Recognition of a DUF2917 domain by a minibinder

A protein face built from β-strands and their connecting loops poses a mixed chemical problem. Where leucine and tryptophan lie among acidic and basic side chains, a partner has to cover nonpolar surface without stranding charges or hydrogen-bonding groups away from water. Such a face, on a DUF2917 domain-containing protein from Spirochaetota, was the target of a 90-residue minibinder.

Target sequence: MIGKISSNKHLPGLDGRIPEGSLPRCIDKDDLVTLDLERERRLLINNGLLWVTIQNDSRDYLLDVNKEMSLPGKKKIIVEAEEPTCFQID

Starting binder sequence: GDYLEVLDDKKKVQVSELSKGKLLVPAKVKINGEIKSVALSFDEKGNPKQSSAKVKMGPQPSEPATEKQIELVLKNKDKLKELVVKVLNQ

Modelled complex:
């Protein structure tokens, strides 16, 4: 079960159950998603630009088209769209 | 006091090309004892654009950067321009 993604919303605490090969989610410029994953997942951007910040990680991650990164489990993660962005978490 | 801490380590600075010559560079600043990221856009010539000026601390929603925060970052624009040019030449 996944909560919906919308302007200034976050996924529910069960977002670690995102099915393999899940459909892309799209958010508008300046929207964000708050994630608290049960386990490590991969974030893939289909288009757009995301500014990702992670609890206890001082780096700022900028992901543009066709880039990916690992998202740690059991950490607060903020994914913000700098442009209209479609992404998926598998 | 307040100051700009520009992280010059290649692993700590990310520059992404936004569509049509826009670069986003999150700069680290120390304000009232806290380190925050201020994101600025730069053109291909290294000139700053304020339309993408946002600030945040860790995994939190960003907010529009204040004029004072932008001024603090822009006092170091030559160093930021140097980092942008360095990244573009890789």
């Amino acid at each position: 079960m996944i909560g919906k993604i919308s302007s200034n919303k976050h996924l529910p605490g069960l977002d670690g159950r995102i099915p393999e090969g899940s459909l892309p989610r799209c958010i508008d410029k300046d929207d964000l998603v708050t994630l608290d994953l049960e386990r490590e997942r991969r974030l893939l951007i289909n288009n757009g630009l995301l500014w990702v910040t992670i609890q206890n990680d001082s780096r700022d991650y900028l992901l543009d088209v066709n880039k990916e990164m690992s998202l740690p489990g059991k950490k607060k993660i903020i994914v913000e769209a700098e442009e209209p962005t479609c992404f998926q978490i598998d | 006091g307040d100051y700009l801490e520009v992280l010059d380590d290649k692993k700590k600075v990310q520059v992404s090309e936004l569509s049509k010559g826009k670069l986003l560079v999150p700069a680290k600043v120390k304000i009232n004892g806290e380190i925050k990221s201020v994101a600025l856009s730069f053109d291909e010539k290294g000139n700053p654009k304020q339309s993408s000026a946002k600030v945040k601390m860790g995994p939190q929603p960003s907010e529009p950067a204040t004029e004072k925060q932008i001024e603090l970052v822009l006092k170091n624009k030559d160093k930021l321009k140097e980092l942008v040019v360095k990244v573009l030449n890789q």

All structures and binding outcomes here were predicted by computer, and none was measured. Each round changed the parent sequence, meaning the best design up to that point, and was compared with it. The starting design served as the first parent, and its position on the target could not be modelled reliably.

Round 1. The binder carrying p.Lys56Leu/p.Gly58Leu/p.Gln60Tyr was predicted to bind worse than the parent sequence. The changes removed a positive charge from its fourth strand and added bulky, largely nonpolar groups to the following loop. Neither design had a dependable placement, so no contact explained the decline.

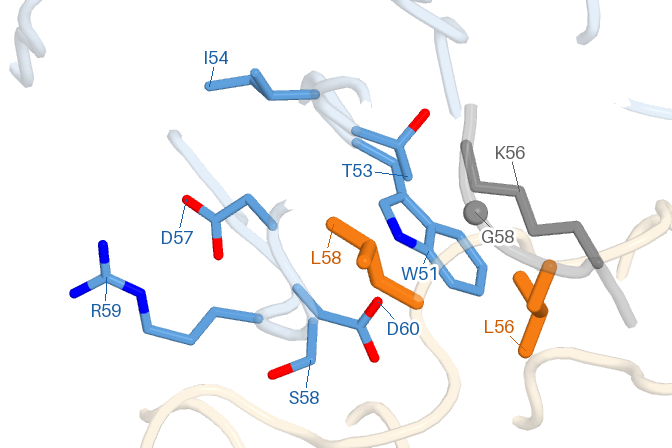
Changes p.Lys56Leu/p.Gly58Leu are shown with target Trp51, Thr53 and Asp60, with old side chains in gray, new ones in orange and target residues in blue. Here and below, any dashes link polar atoms that lie close in one sampled model; the discussion ignores those that don't recur across predictions.

Round 2. With p.Pro61His, predicted affinity decreased. Histidine offered that binder loop a polar ring but gave up the backbone restraint of proline. The binding geometry remained uncertain, and Pro61 was kept.

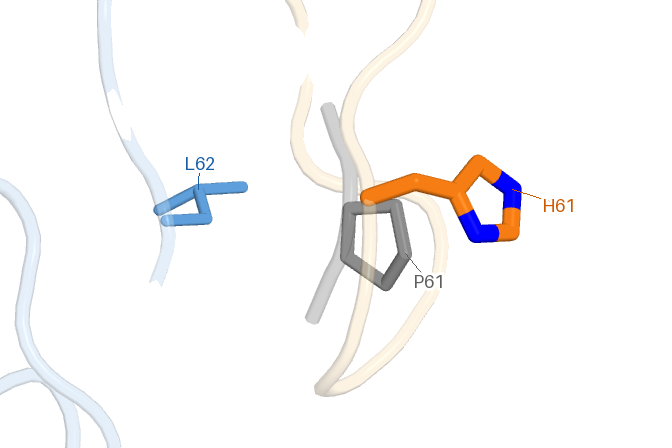
Change p.Pro61His is shown with target Leu62, the old binder laid onto the new pose.

Round 3. The change p.Ala39Ser was computed to be unfavorable. It added a hydroxyl to a small nonpolar side chain on the binder's third strand. A hydroxyl is costly to bury without a partner, although the models were too uncertain to show whether that happened.

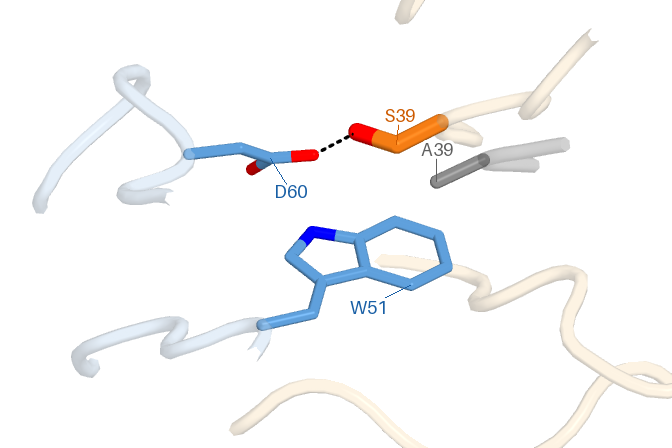
Change p.Ala39Ser is shown with target Trp51 and Asp60, the old binder superposed on the new pose.

Round 4. The pair p.Ser16Leu/p.Lys22Glu scored below the parent sequence. The binder's first strand gained a hydrophobic side chain while its second underwent a charge reversal. No reliable interface emerged, and the two effects could not be separated.

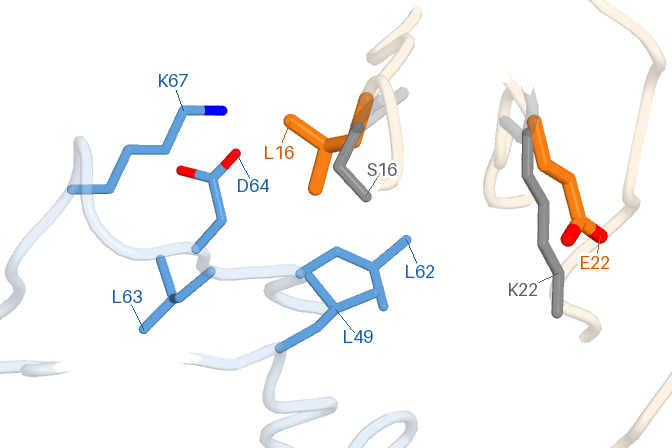
Changes p.Ser16Leu/p.Lys22Glu are shown with target Leu49, Leu62, Leu63, Asp64 and Lys67.

Round 5. After p.Lys54His/p.Lys56Phe, the design was predicted to bind worse. Two long cationic side chains on the binder's fourth strand became aromatic rings. Losing positive charge may have been a disadvantage against an acid-rich face, but there were no trustworthy contacts to confirm it.

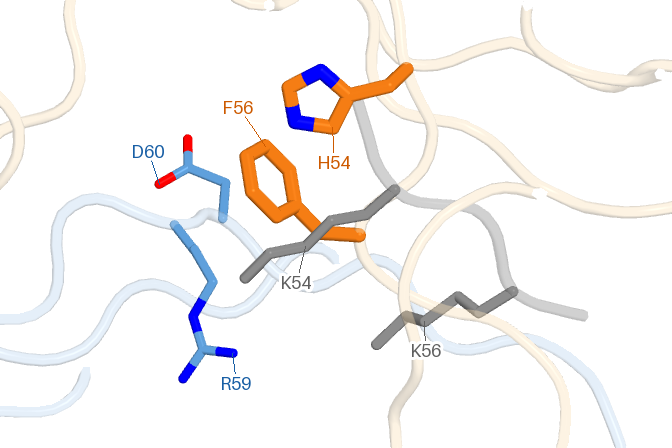
Changes p.Lys54His/p.Lys56Phe are shown with target Arg59 and Asp60, the old binder laid onto the new pose.

Round 6. For p.Lys56Tyr/p.Gly58Asp, predicted affinity again decreased. The binder lost a strand lysine and gained a carboxylate in place of a flexible loop glycine, making it more negative. Its position stayed unresolved, so repulsion from the target's acids was only a possibility.

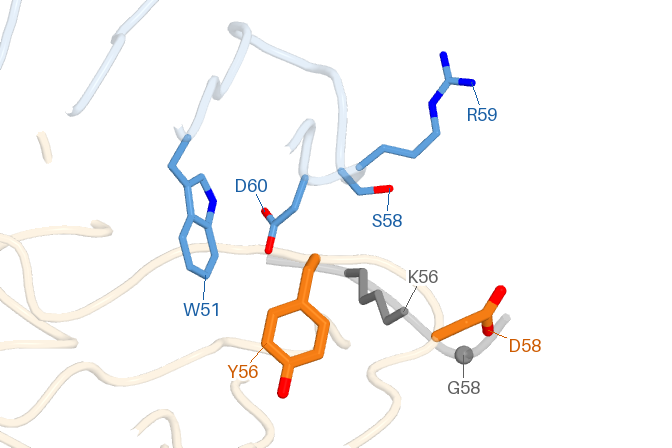
Changes p.Lys56Tyr/p.Gly58Asp are shown with target Trp51, Arg59 and Asp60, the old binder superposed on the new pose.

Round 7. The combination p.Pro26Met/p.Ala39Val/p.Lys54Tyr was computed to be unfavorable. It put larger, uncharged side chains on the binder's second, third and fourth strands. Methionine, valine and tyrosine are all common in β-sheets, yet together they produced no well-defined complex.

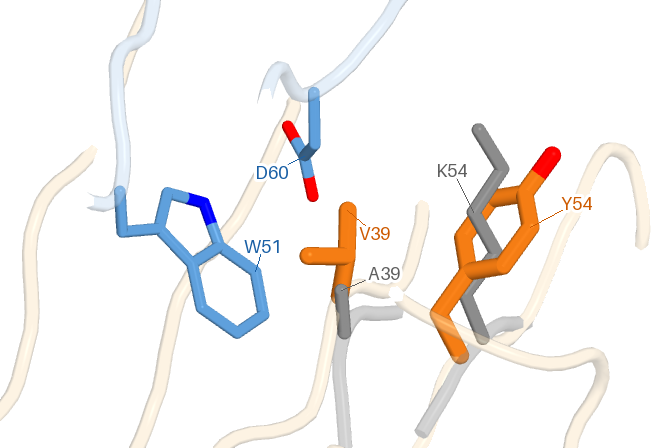
Changes p.Ala39Val/p.Lys54Tyr are shown with target Trp51 and Asp60, the old binder laid onto the new pose.

Round 8. The variant p.Leu18Arg/p.Lys56Thr/p.Gln60Gly scored below the parent sequence. A nonpolar position on the binder's first strand became charged, a fourth-strand lysine became short and neutral, and a loop lost a side chain. With neither design convincingly placed, the cause remained open.

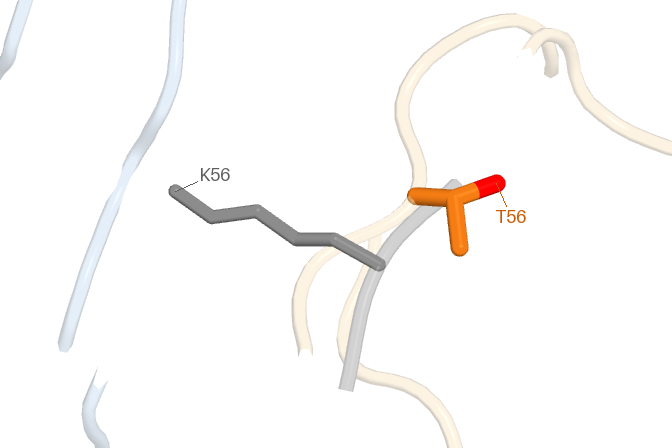
Change p.Lys56Thr is shown with the old binder laid onto the new pose and no target residue close enough to draw.

Round 9. Introducing p.Ser19Arg/p.Pro26Asn/p.Ser62Val gave a design predicted to bind worse. The binder gained a charge on its first strand and an amide on its second, and a loop hydroxyl gave way to a branched hydrocarbon. No contacts could be assigned, and the starting design remained the parent sequence.

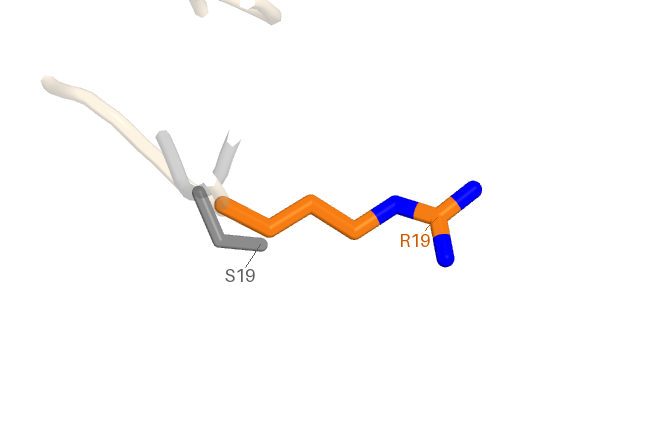
Change p.Ser19Arg is shown with the old binder superposed on the new pose and no target residue within drawing range.

Round 10. With p.Pro26Ala, predicted affinity increased. A well-defined complex now appeared, in which Ala26 on the binder's second strand rested against target Leu62. Proline lacks a backbone NH and fits poorly within a strand, so replacing it may have let the sheet settle. Methionine and asparagine had also restored that NH without an overall gain, suggesting either that small size mattered or that their accompanying changes masked a benefit. This variant became the parent sequence.

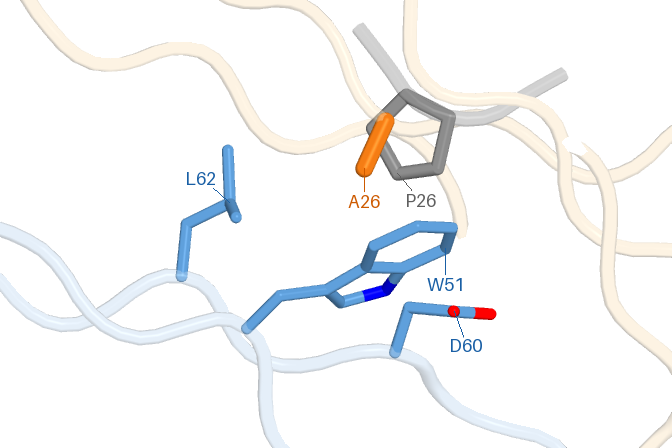
Change p.Pro26Ala is shown with target Trp51, Asp60 and Leu62.

Round 11. The set p.Leu24Met/p.Lys56Leu/p.Gln60Val was computed to be strongly unfavorable. In the parent sequence, binder Leu24 had lain against target Leu49, Leu62 and Glu82, whereas binder Gln60 had only grazed the surface. Binder Lys56 had packed against target Trp51 and Thr53, donated a hydrogen bond to Thr53 and formed a salt bridge with Glu80. Leucine could supply neither polar interaction, a plausible but unisolated reason why the variant lost its defined placement.

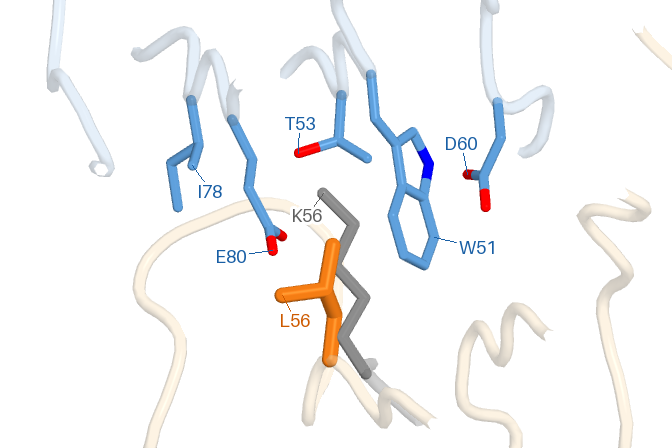
Change p.Lys56Leu is shown with target Trp51, Thr53, Asp60, Ile78 and Glu80.

Round 12. The variant p.Val15Tyr/p.Leu18Val/p.Ser37Gly scored below the parent sequence. On the binder's first strand, Val15 had brushed target Leu62 and Lys67, and Leu18 had reached target Leu49 and Glu83. Third-strand Ser37 had touched target Trp51 while hydrogen-bonding to Asp60. The variant could not be placed reliably, perhaps because valine shortened the reach, glycine removed the hydroxyl or tyrosine added too much bulk.

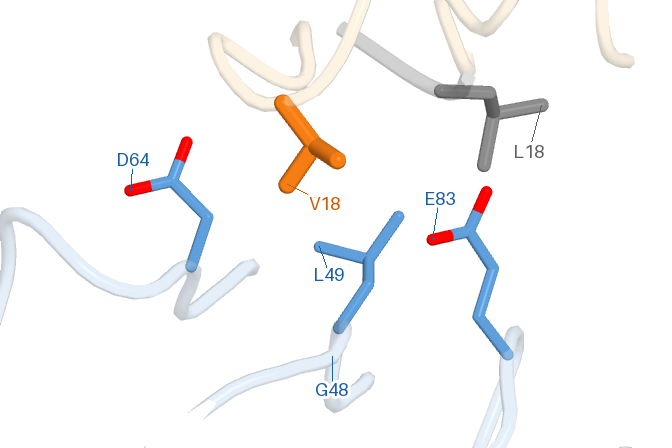
Change p.Leu18Val is shown with target Leu49, Asp64 and Glu83, the variant laid onto the earlier design's pose.

Round 13. The design with p.Gln14Glu/p.Pro59Ala was predicted to bind much better. On the binder's first strand, Glu14 kept glutamine's contact with target Leu62 and added a salt bridge to target Arg59. In the binder loop, Ala59 preserved proline's packing against target Ile54 and Gln55 and its backbone hydrogen bond to Lys76, and also met Thr53. A new charge pair and a closer-fitting loop could each have contributed. Both changes were carried forward.

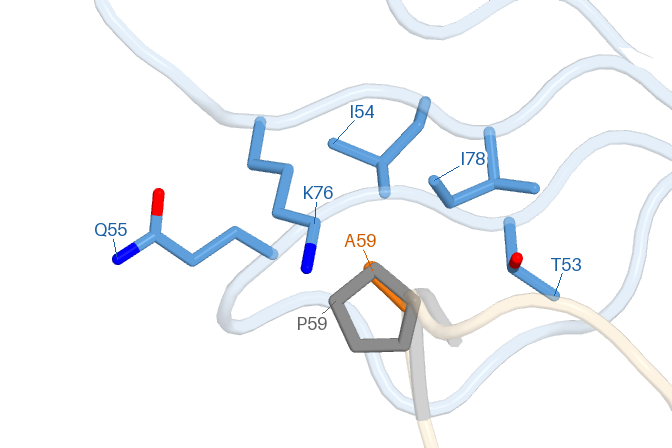
Change p.Pro59Ala is shown with target Thr53, Ile54, Gln55, Lys76 and Ile78.

Round 14. On introducing p.Leu24Trp/p.Ser37Val/p.Ala59Trp, predicted affinity decreased sharply. Large indole rings replaced binder Leu24, which had fitted against target Leu49, Leu62 and Glu82, and binder Ala59, which had sat beside target Thr53, Ile54 and Gln55. Valine also lacked the hydroxyl that binder Ser37 had offered target Asp60. Crowding and the missing hydrogen bond were both reasonable explanations for the loss of a defined complex.

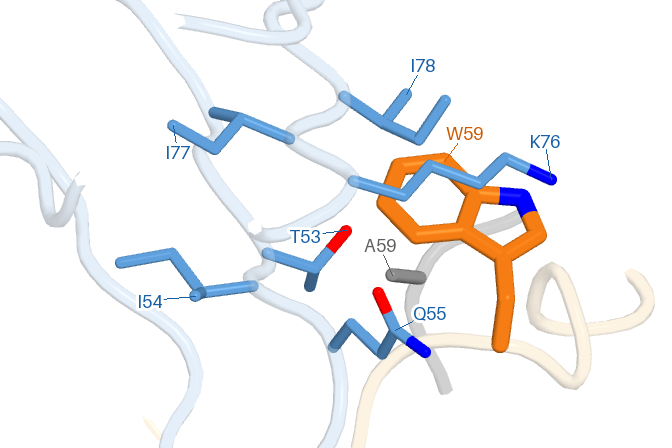
Change p.Ala59Trp is shown with target Thr53, Ile54, Gln55 and Lys76, the variant laid onto the earlier design's pose.

Round 15. The combination p.Lys10Glu/p.Ser16Leu/p.Ala27Ile scored above the parent sequence. Binder Ser16 had touched target Leu49 and Leu62 and hydrogen-bonded to Asp64, whereas Leu16 spread across target Leu62, Leu63, Asp64 and Lys67. Binder Glu10 and Ile27 made no steady contacts, and binder Leu18 lost its contact with target Glu83. Broader packing by Leu16 may have outweighed the lost hydrogen bond, but it was not tested alone and had been part of an unfavorable pair in round 4, on a different parent. All three changes were kept.

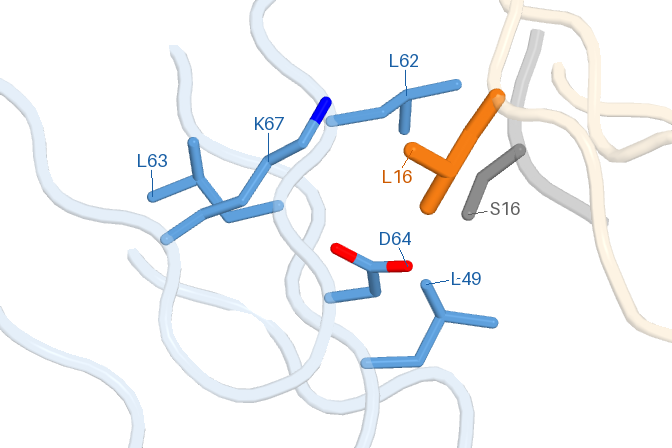
Change p.Ser16Leu is shown with target Leu49, Leu62, Leu63, Asp64 and Lys67.

Round 16. The binder bearing p.Val38Pro/p.Lys56Asp was predicted to bind far worse. Binder Val38 had only skimmed target Trp51, but proline could have distorted the third strand. Aspartate put a short, negative side chain where binder Lys56 had covered target Trp51 and paired with Glu80. Either change could explain why no reliable complex remained, and both were discarded.

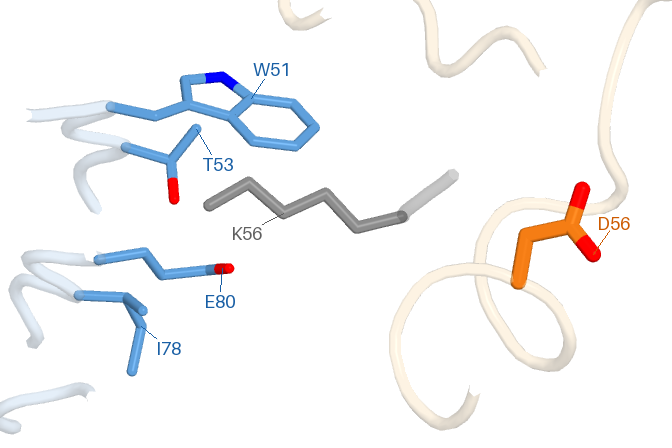
Change p.Lys56Asp is shown with target Trp51, Thr53, Ile78 and Glu80, the variant superposed on the earlier design's pose.

The best design was that of round 15, carrying p.Lys10Glu/p.Gln14Glu/p.Ser16Leu/p.Pro26Ala/p.Ala27Ile/p.Pro59Ala. It was predicted to bind far better than the starting design, through a confidently modelled interface.

Final binder sequence: GDYLEVLDDEKKVEVLELSKGKLLVAIKVKINGEIKSVALSFDEKGNPKQSSAKVKMGAQPSEPATEKQIELVLKNKDKLKELVVKVLNQ

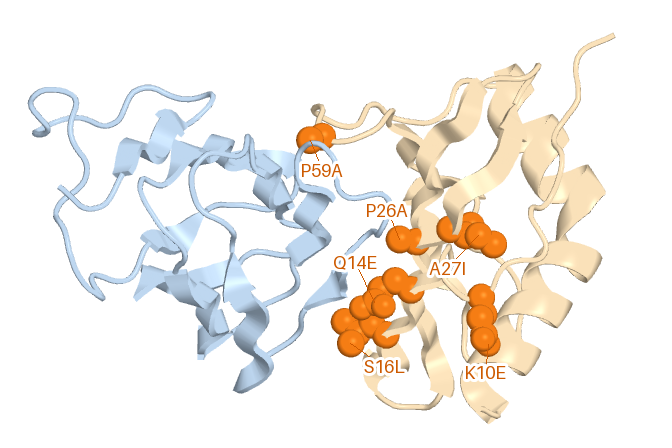
The whole final complex is shown with the target in pale blue, the binder in pale orange and side chains that differ from the start as orange spheres.

The predictions favored a binder that covered two nonpolar patches and satisfied the acids around them. At target Leu49 and Leu62, they favored leucines at binder positions 16, 18 and 24 and a small alanine at 26, the only improvement isolated by a single change. Binder Glu14 also packed there; in the final model it hydrogen-bonded to the backbone of target Leu62, and its earlier salt bridge to Arg59 was absent.

Around target Trp51, the favored arrangement combined small side chains, binder Ser37, Ala39 and Ser62, with two lysines whose hydrocarbon stems lay against the ring. Binder Lys54 paired with target Asp30 and Glu82, and binder Lys56 with target Glu80. Binder Lys28 and Ser37 engaged target Asp60, and binder Ser62 hydrogen-bonded to target Glu80. In the binder loop, a compact Ala59 lay against target Thr53 and Ile54, and Pro61 rested on target Leu32.

The predictions disfavored proline at binder strand position 26, serine at 39 and histidine at 61. They also went against every variant that replaced binder Lys54 or Lys56, removed the hydroxyl at 37, or placed proline at 38 or tryptophan at 24 and 59, although those changes were only ever tested in combination.